Client: Which surface of the target does this binder cover? The target is phosphoribosylglycinamide formyltransferase from Bacillales, or perhaps one domain of it, and the binder is a 94-residue minibinder.
Target sequence: METERLITTDKGLRLLARIRTICMALPETEEKIDGFGHTSFRVQDKPYVMMGQTGDVANLHLKTDKETQSLLLAREDDAYRMTPYIGRHGWVTAVHADPDADAAVWYELTELITEAYLRTAPKRLRNSFLRS
Starting binder: MSRDIVEVLEEFIGLSPEHRAFLRYIERFLRRRGLRLVEASVTVYDSDDDSSYRVFRLRFNDGSLLKIRVVGDNLFVMFLSKTGISFFSRSRSR

The predicted pose of the binder on its target:
């Protein structure tokens, strides 16, 4: 993976703030920064969203399943690319993630993040979330 | 060869009339776009009778995928294609 580090740009921090709002609304999500400066959103200590910065660009990584990943990578608008190193575990990088993106982009990202959470969360939390 | 969405789900779960109508609406929408179901699978998480979390994956002839998440009486429907992701209204049983 090209060196990723802590998000420091104003645009990147605004993106992170919007992602944090989505993830922290999901039960028992915790935000952690790893030893390399990556911000992760985790449930039961398993990451389902990760963020970092390459150069001046903030990157948003989402955990998906194999079938979803294939379709996202086949998008005609190139909105997603395979995340280096962990992409073989179903991760994608959302190239079109921008704090000022239109509502359709944010609706799409919110739904993908919710699915990542539900795939990663233990049964108890899935049942609690889906009932509400 | 041309199984419909309702037939696939009813092999595994009972559907309310509201849910059947919702899935038939989705199927009509996809059929008008020339899409035919070519593969279907289901994954069951947590294997409990009343709390099972099921994801149906319905693949169409153009490679697109309809994912239907089923928990109890709730259906959550997402359609993924090479042009984007579409979401259909969530359905709740009363």
């Amino acid at each position: 993976m090209e060196t990723e580090r802590l998000i420091t740009t104003d645009k990147g921090l605004r993106l992170l703030a919007r992602i944090r709002t989505i993830c922290m609304a999901l039960p028992e999500t915790e935000e952690k920064i790893d030893g390399f400066g990556h911000t992760s959103f985790r449930v039961q200590d398993k990451p389902y969203v990760m963020m970092g910065q390459t150069g001046d660009v903030a990157n948003l990584h989402l955990k998906t399943d194999k079938e979803t990943q294939s379709l996202l990578l086949a998008r005609e608008d190139d909105a997603y690319r395979m995340t280096p190193y962990i992409g073989r575990h179903g991760w994608v990088t959302a190239v079109h993630a921008d704090p000022d993106a239109d509502a359709a982009v944010w609706y799409e990202l919110t739904e993908l993040i919710t699915e990542a959470y539900l795939r990663t969360a233990p049964k108890r939390l899935r049942n609690s979330f889906l009932r509400s | 060869m041309s199984r419909d969405i309702v037939e696939v789900l009813e092999e595994f779960i009972g559907l309310s009339p509201e849910h059947r109508a919702f899935l038939r609406y989705i199927e009509r929408f996809l059929r008008r776009r020339g899409l035919r179901l070519v593969e279907a699978s289901v994954t069951v998480y947590d294997s409990d009778d009343d709390s099972s979390y099921r994801v149906f994956r319905l693949r169409f002839n153009d490679g697109s995928l309809l994912k239907i998440r089923v928990v109890g009486d709730n259906l959550f429907v997402m359609f993924l294609s090479k042009t984007g992701i579409s979401f259909f209204s969530r359905s709740r049983s009363r």

Consultant: It covers a helical face with a greasy stripe, made of the target's Leu71, Leu72, Leu112, Leu118 and Leu130, and charged patches on either side. The target's Glu67, Glu76, Glu108, Glu111 and Glu115 are acidic, while its Arg119, Lys123 and Arg126 are basic. The starting binder answers with leucine, valine, methionine and phenylalanine against the stripe, Arg57 and Lys67 facing acids, and Asp46 and Asp48 facing bases. Everything here, poses and rankings alike, comes from a structure prediction model, and no experiment has tested it.

Client: The starting design is the reference, then. The first round makes two swaps: Leu65 to Gly on strand 3 and Lys82 to Phe in a loop. How do they do?

Consultant: The pair ranks worse, so the reference stays. In the reference, binder Leu65 lies against the target's Glu67 and Leu71, and binder Lys82 sits on the target's Glu76, also pairing with it backbone to backbone. The variant has no pose the model trusts, so its new contacts can't be read. Glycine has no side chain to cover Leu71, and phenylalanine has no charge to offer Glu76; either loss may contribute.

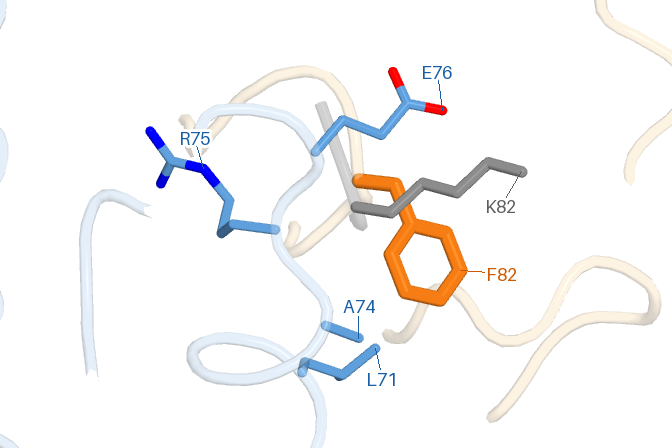
Lys82 to Phe, laid onto the earlier design's pose, with the old side chain in gray, the new one in orange and the target's Leu71, Ala74, Arg75 and Glu76 in blue. Throughout, dashed lines are the polar contacts of just the one model drawn; the text goes by what most predictions agree on, which may be fewer bonds.

Client: Next come Phe56 to Tyr on strand 2 and Ser93 to Glu in the loop near the binder's end.

Consultant: This double swap ranks better and becomes the reference. The contacts don't say why: neither position holds a steady contact with the target, before or after. The one change listed is a loss elsewhere, the salt bridge from binder Arg69 to the target's Glu115. Credit can't be divided between the two swaps.

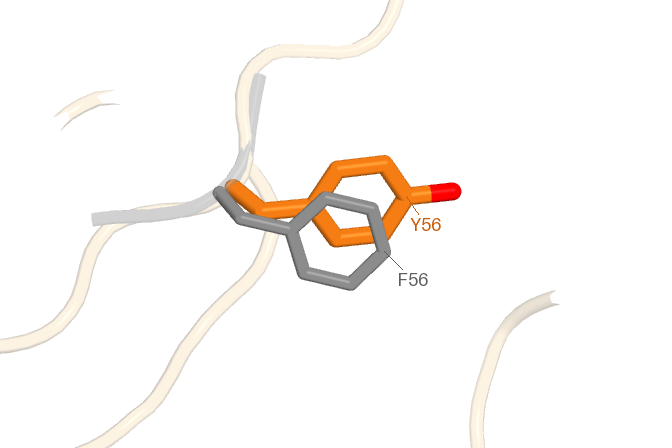
Phe56 to Tyr, with no target residue close enough to be drawn.

Client: Now three at once: Ser52 to Glu in a loop, Leu65 to Trp on strand 3, and Gly84 to Tyr in another loop.

Consultant: That ranks far worse, and the reference is unchanged. Before the swaps, binder Leu65 covers the target's Leu71, Ser52 just grazes Lys123 and Asn127, and Gly84 grazes Arg75. Afterwards the model gives no dependable placement. Tryptophan and tyrosine are much bulkier than what they replace, so crowding is a plausible cause, though the round can't say which swap does the harm.

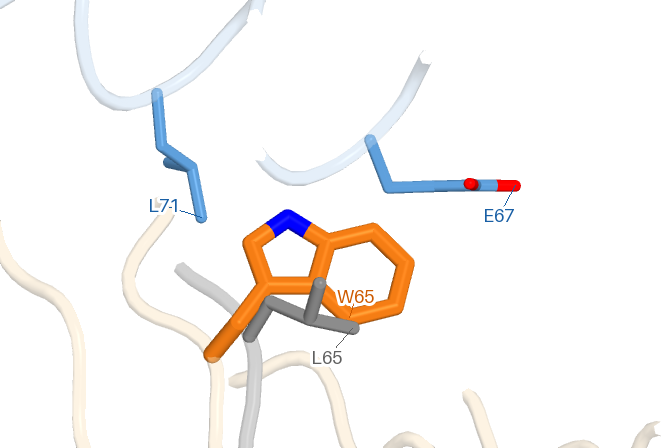
Leu65 to Trp, with the target's Glu67 and Leu71.

Client: What about Arg59 to Phe on strand 2, Gly63 to Tyr on strand 3 and Phe87 to Arg in a loop?

Consultant: Far worse again, with no trustworthy pose, so the reference holds. Binder Arg59 had a salt bridge to the target's Glu67, Gly63 had only a light touch on Leu71, and Phe87 lay against Tyr107, Glu108 and Glu111. An arginine near two glutamates sounds attractive on charge, yet it doesn't rescue this combination. Perhaps the lost aromatic surface at 87 matters, but three swaps together leave that open.

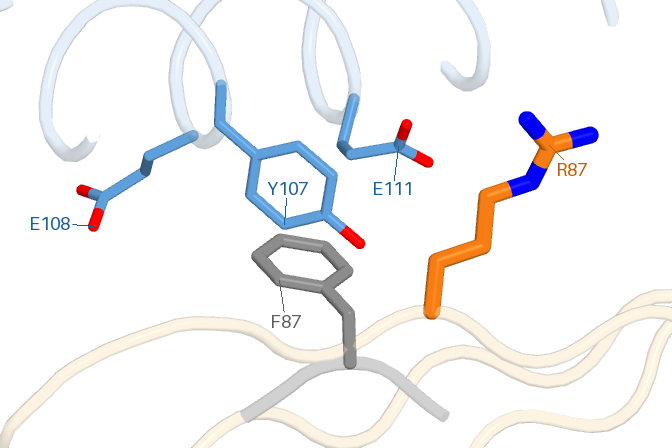
Phe87 to Arg, with the target's Tyr107, Glu108 and Glu111.

Client: Here is a single swap: Leu80 to Gln, on strand 4.

Consultant: It ranks far worse on its own, and the reference stays put. Binder Leu80 rests on the target's Thr68 and Leu71; with glutamine, the model no longer commits to a pose. The likely reason is polarity, since glutamine's amide is a poor partner for a leucine.

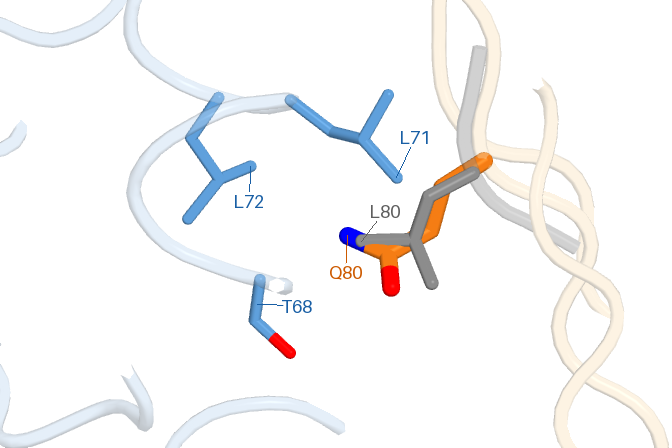
Leu80 to Gln, with the target's Thr68, Leu71 and Leu72.

Client: And Tyr53 to Leu, on strand 2?

Consultant: Worse, so the tyrosine remains in the reference. Binder Tyr53 touches the target's Leu118, Arg126 and Leu130. Leucine keeps the first two and loses Leu130, perhaps because it is smaller. Whether that one contact accounts for the whole drop is uncertain.

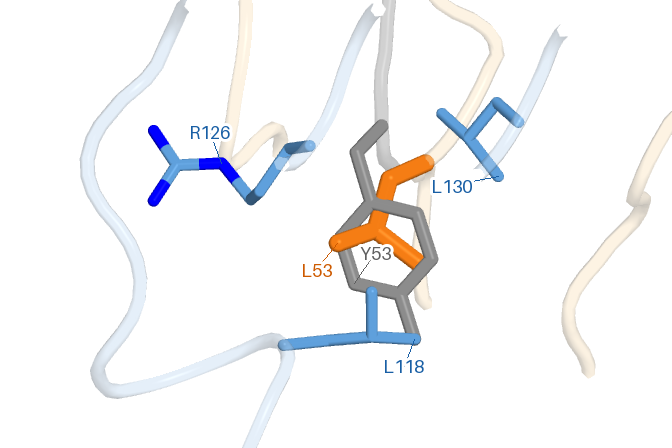
Tyr53 to Leu, with the old binder laid onto the new pose and the target's Leu118, Arg126 and Leu130 drawn.

Client: Asp50 to Glu keeps the charge and adds length, in a loop. Does that matter?

Consultant: It ranks about the same, and the reference is kept. Binder Asp50 has a salt bridge to the target's Lys123, while Glu50 has no steady contact at all. The prediction seems to put little value on that particular salt bridge.

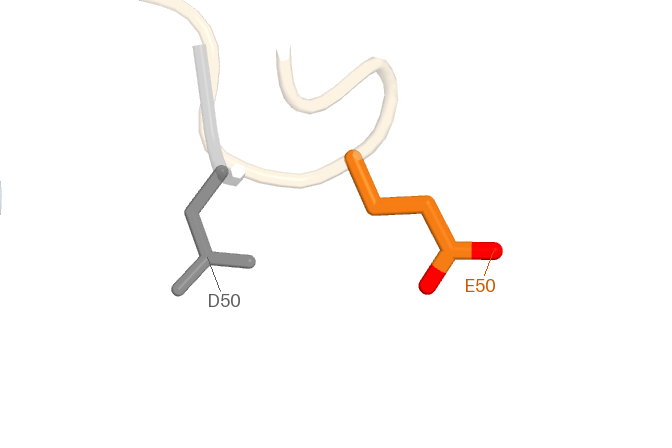
Asp50 to Glu, with the old binder laid onto the new pose and no target residue close enough to be drawn.

Client: Another swap that keeps its charge: Arg69 to Lys, on strand 3.

Consultant: This one ranks worse, and the reference doesn't move. Binder Arg69 only skims the target's Glu115 and Leu118, and the lysine version has no reliable pose. Since the positive charge is retained, charge alone can't be the explanation, and the contacts offer no clear one.

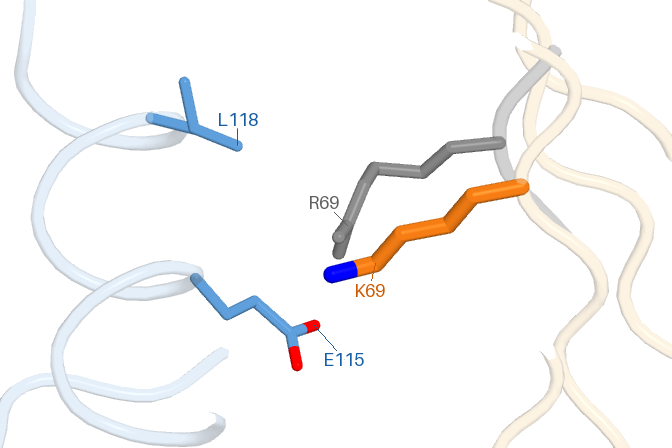
Arg69 to Lys, with the target's Glu115 and Leu118.

Client: Then Tyr45 to Phe on strand 1, with Asp46 to Ser and Ser81 to Ala in loops.

Consultant: The trio ranks worse, leaving the reference as it is. Binder Tyr45 hydrogen-bonds to the target's Asp65 and lies on Arg119, Asp46 has a salt bridge to Arg126, and Ser81 lightly meets Leu71 and Arg75. The new pose can't be trusted. Serine has no negative charge to pair with Arg126, which may be part of the cost, but the swaps aren't separated.

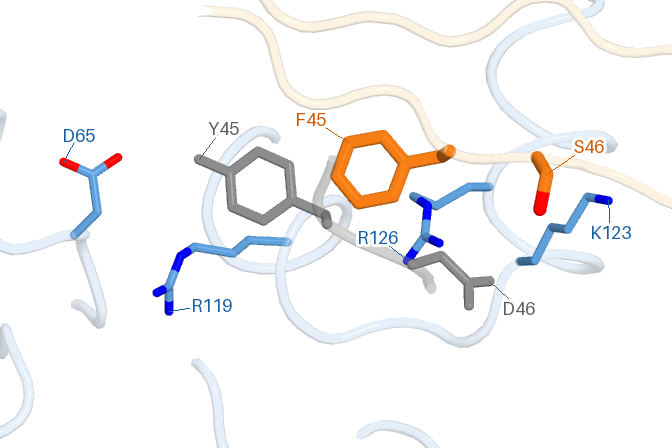
Tyr45 to Phe and Asp46 to Ser, laid onto the earlier design's pose, with the target's Asp65, Arg119, Lys123 and Arg126.

Client: Two loop swaps next: Asp50 to Trp and Lys82 to Glu.

Consultant: They rank far worse, and the reference survives. Binder Asp50 loses its negative charge opposite the target's Lys123. Binder Lys82, which sits on the target's Glu76, becomes a second glutamate there, so repulsion between like charges is a reasonable suspect. No confident placement emerges, and the two effects can't be told apart.

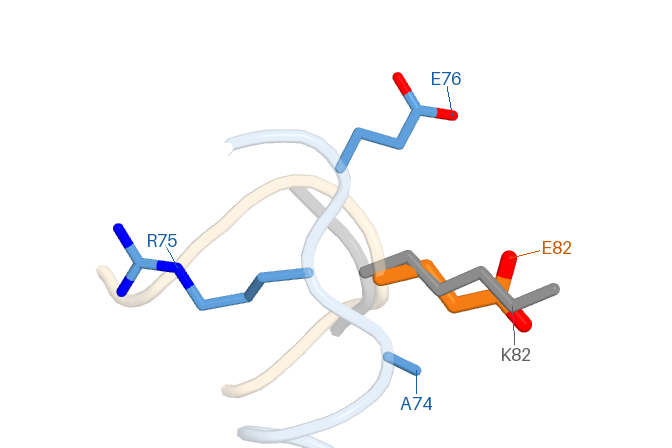
Lys82 to Glu, with the target's Ala74, Arg75 and Glu76.

Client: Now Tyr45 to Glu on strand 1, Arg69 to Trp on strand 3 and Lys82 to Arg in the loop.

Consultant: Together they rank better, and all three enter the reference. Glu45 gives up the hydrogen bond to the target's Asp65 and only brushes Arg119. Trp69 gains a hydrogen bond to Glu115 and covers Glu115, Leu118 and Arg119. Arg82 keeps the backbone pairing with Glu76 and adds a salt bridge to it, plus a hydrogen bond from its own backbone to Arg75. The broad aromatic surface of Trp69 may help, but the whole pose shifts, with contacts gained and lost elsewhere, so no single swap earns the credit.

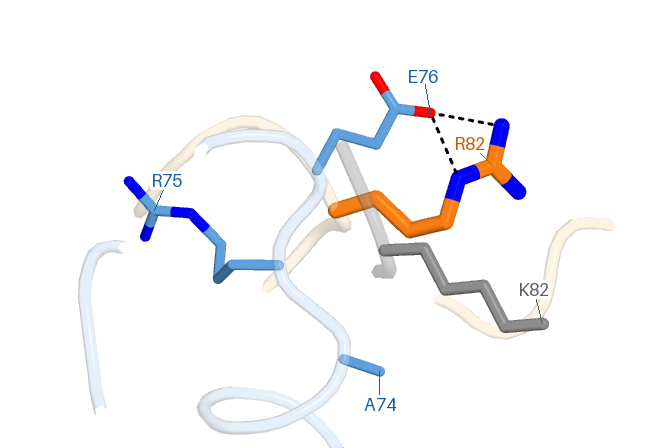
Lys82 to Arg, with the target's Ala74, Arg75 and Glu76.

Client: Ile85 to Ala trims a loop residue. What does the model make of it?

Consultant: It ranks better, by itself, and joins the reference. Binder Ile85 touches the target's Glu108 and Leu112. Ala85 keeps Glu108, lets go of Leu112 and picks up Ala104 and Val105. A smaller side chain probably fits closer to those small residues. The salt bridge from binder Arg82 to Glu76 drops out, evidently at no net cost in the ranking.

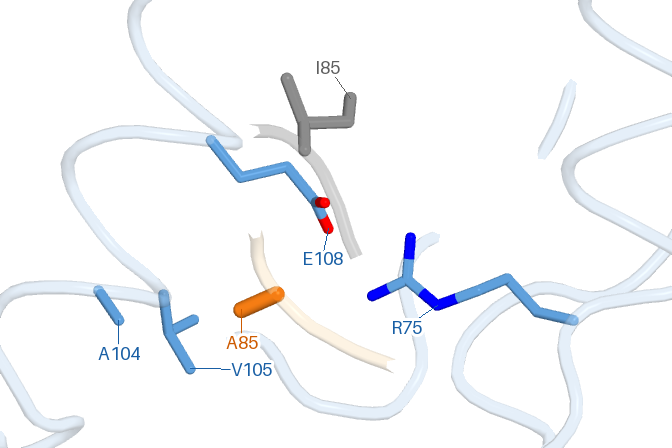
Ile85 to Ala, with the old binder laid onto the new pose and the target's Arg75, Ala104, Val105 and Glu108 drawn.

Client: Three more: Tyr53 to Ser and Arg59 to Ile on strand 2, and Asn74 to Ala on strand 4.

Consultant: This set ranks better and is now the reference. Ser53 swaps tyrosine's packing on the target's Arg126 for a hydrogen bond to it. Ile59 loses the salt bridge to Glu67 and merely grazes it. Ala74 still covers Leu130 and Arg131, as the asparagine did. Elsewhere, binder Asp46 gains contact with Lys123 and a salt bridge to Arg126, and Trp69 reaches Arg126, while Leu65 lets go of Leu71. The stronger grip on the basic patch may be what counts, but the swaps came as a group.

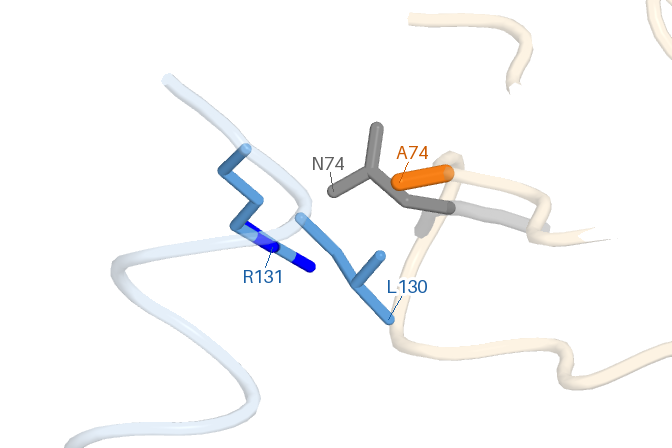
Asn74 to Ala, with the target's Leu130 and Arg131.

Client: Ser81 to Asn, alone in its loop?

Consultant: No real difference in rank, so the serine stays. The backbone of binder Ser81 hydrogen-bonds to the target's Arg75; with asparagine that bond is gone, leaving faint contact with Leu71 and Arg75. Binder Arg82 meanwhile regains its salt bridge to Glu76 but loses its packing there. Those changes may roughly cancel.

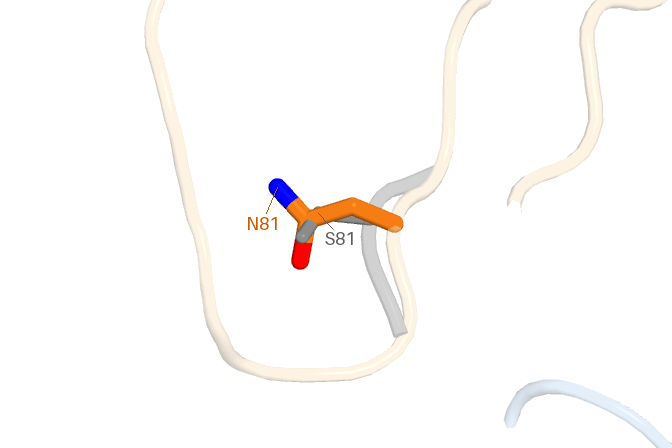
Ser81 to Asn, with no target residue close enough to be drawn.

Client: Back to strand 4, with Leu80 to Phe. It is still greasy, only larger.

Consultant: It ranks far worse, and leucine remains in the reference. Leu80 now rests on the target's Leu72, Glu108 and Leu112. Phe80 finds plenty to touch, namely Thr68, Leu71, Leu72 and Leu112, and binder Phe87 gains Glu108 and Glu111. But binder Lys67 loses its packing on Glu115, and Met78 loses Glu111 and Leu112. The larger ring probably disturbs its neighbors, so more contact at one position doesn't mean a better interface.

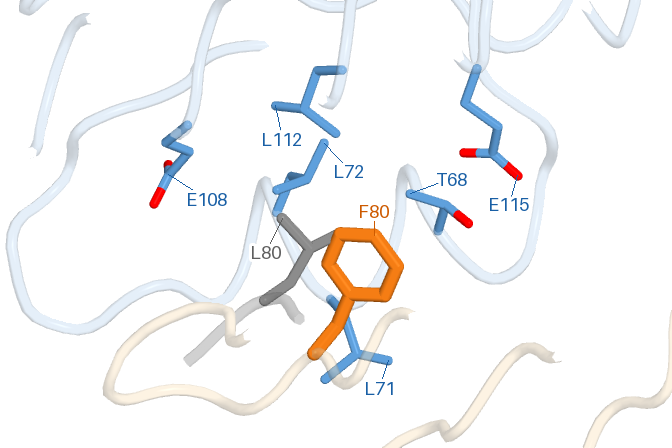
Leu80 to Phe, with the target's Thr68, Leu71, Leu72, Glu108, Leu112 and Glu115.

Client: Ile59 to Trp, on strand 2, also adds bulk.

Consultant: Here the rank barely changes, and isoleucine is kept. Trp59 lies on the target's Glu67 and Leu71, where Ile59 scarcely meets Glu67. Binder Leu65 regains Leu71, Asp73 forms a salt bridge to Arg131, and Leu80 reaches Thr68. Why these gains earn nothing isn't clear from the contacts.

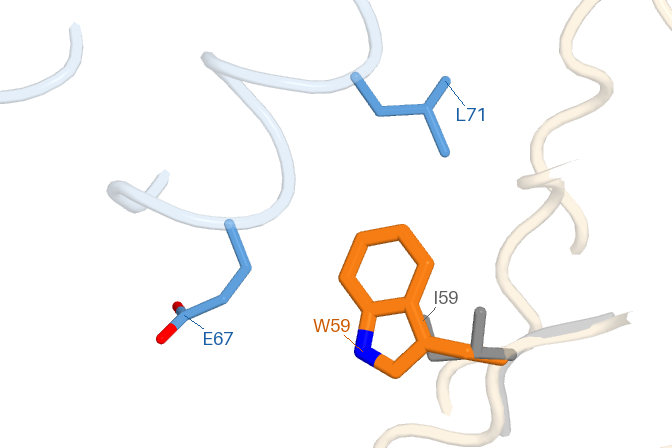
Ile59 to Trp, with the target's Glu67 and Leu71.

Client: And Glu39 to Ser on strand 1, with Ser51 to Asp and Ser81 to Asn in loops?

Consultant: Level with the reference, which therefore stands. Position 39 has no steady target contact either way. Ser51 gives up a hydrogen bond to the target's Asn127, and Asp51 only brushes Lys123. Asn81 again lacks the backbone hydrogen bond to Arg75. Binder Phe76 gains Leu130, which may offset some of that.

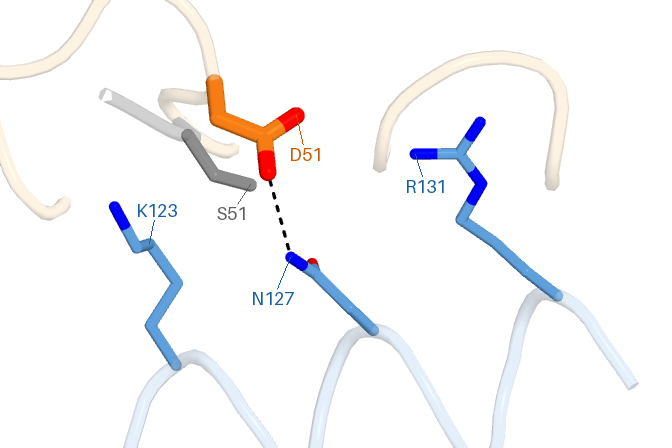
Ser51 to Asp, with the target's Lys123, Asn127 and Arg131.

Client: So which design finishes on top?

Consultant: The one set by the round with Ser53, Ile59 and Ala74. It also carries Tyr56, Glu93, Glu45, Trp69, Arg82 and Ala85, and it ranks far better than the starting design, with a confidently predicted interface.
Final binder: MSRDIVEVLEEFIGLSPEHRAFLRYIERFLRRRGLRLVEASVTVEDSDDDSSSRVYRLIFNDGSLLKIWVVGDALFVMFLSRTGASFFSRSRER

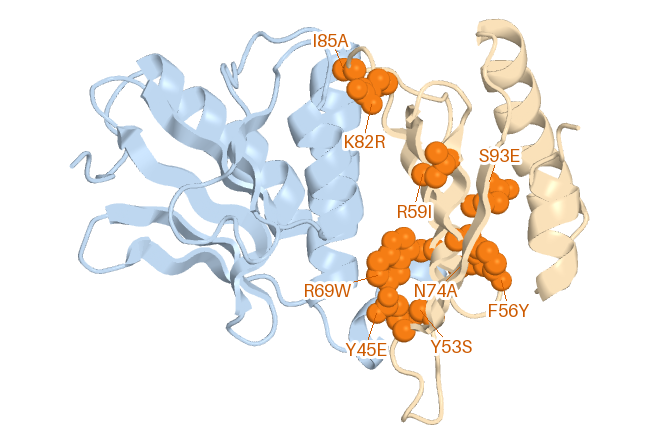
The whole final complex, with the target in pale blue, the binder in pale orange and the side chains that differ from the start as orange spheres.

Client: What does this target want from a binder, then?

Consultant: The predictions favor a greasy center of exact size. Binder position 80 is the clearest case: leucine suits it, while polar glutamine and bulky phenylalanine each rank far worse alone. Val71, Phe76 and Met78 complete that center in the final pose, though no round tests them. Position 85 favors something small, since alanine beats isoleucine in a clean comparison.

Client: And around that center?

Consultant: Charges that oppose the target's. Position 82, facing the target's Glu76, appears to want a positive side chain: arginine is in a better-ranked group, phenylalanine and glutamate in worse ones. Arg57 and Lys67 meet the acids Glu67, Asp65 and Glu115, while Asp46 and Asp49 meet the bases Lys123 and Arg126. At 69, lysine ranks worse alone and tryptophan arrives with a better group, so a broad aromatic looks promising there. At 53, leucine ranks worse alone, while serine, able to hydrogen-bond to Arg126, comes in with a better group.

Client: What should be avoided?

Consultant: Polar or oversized side chains at 80, and a negative charge at 82. Be wary of changing Leu65, or of putting large aromatics at Gly63 and Gly84, though those warnings come from mixed rounds. Positions 50, 59 and 81 look more forgiving: glutamate at 50, tryptophan in place of isoleucine at 59 and asparagine at 81 each leave the rank about level. Above all, judge a swap by the whole predicted interface, because added contacts alone don't reliably improve the rank.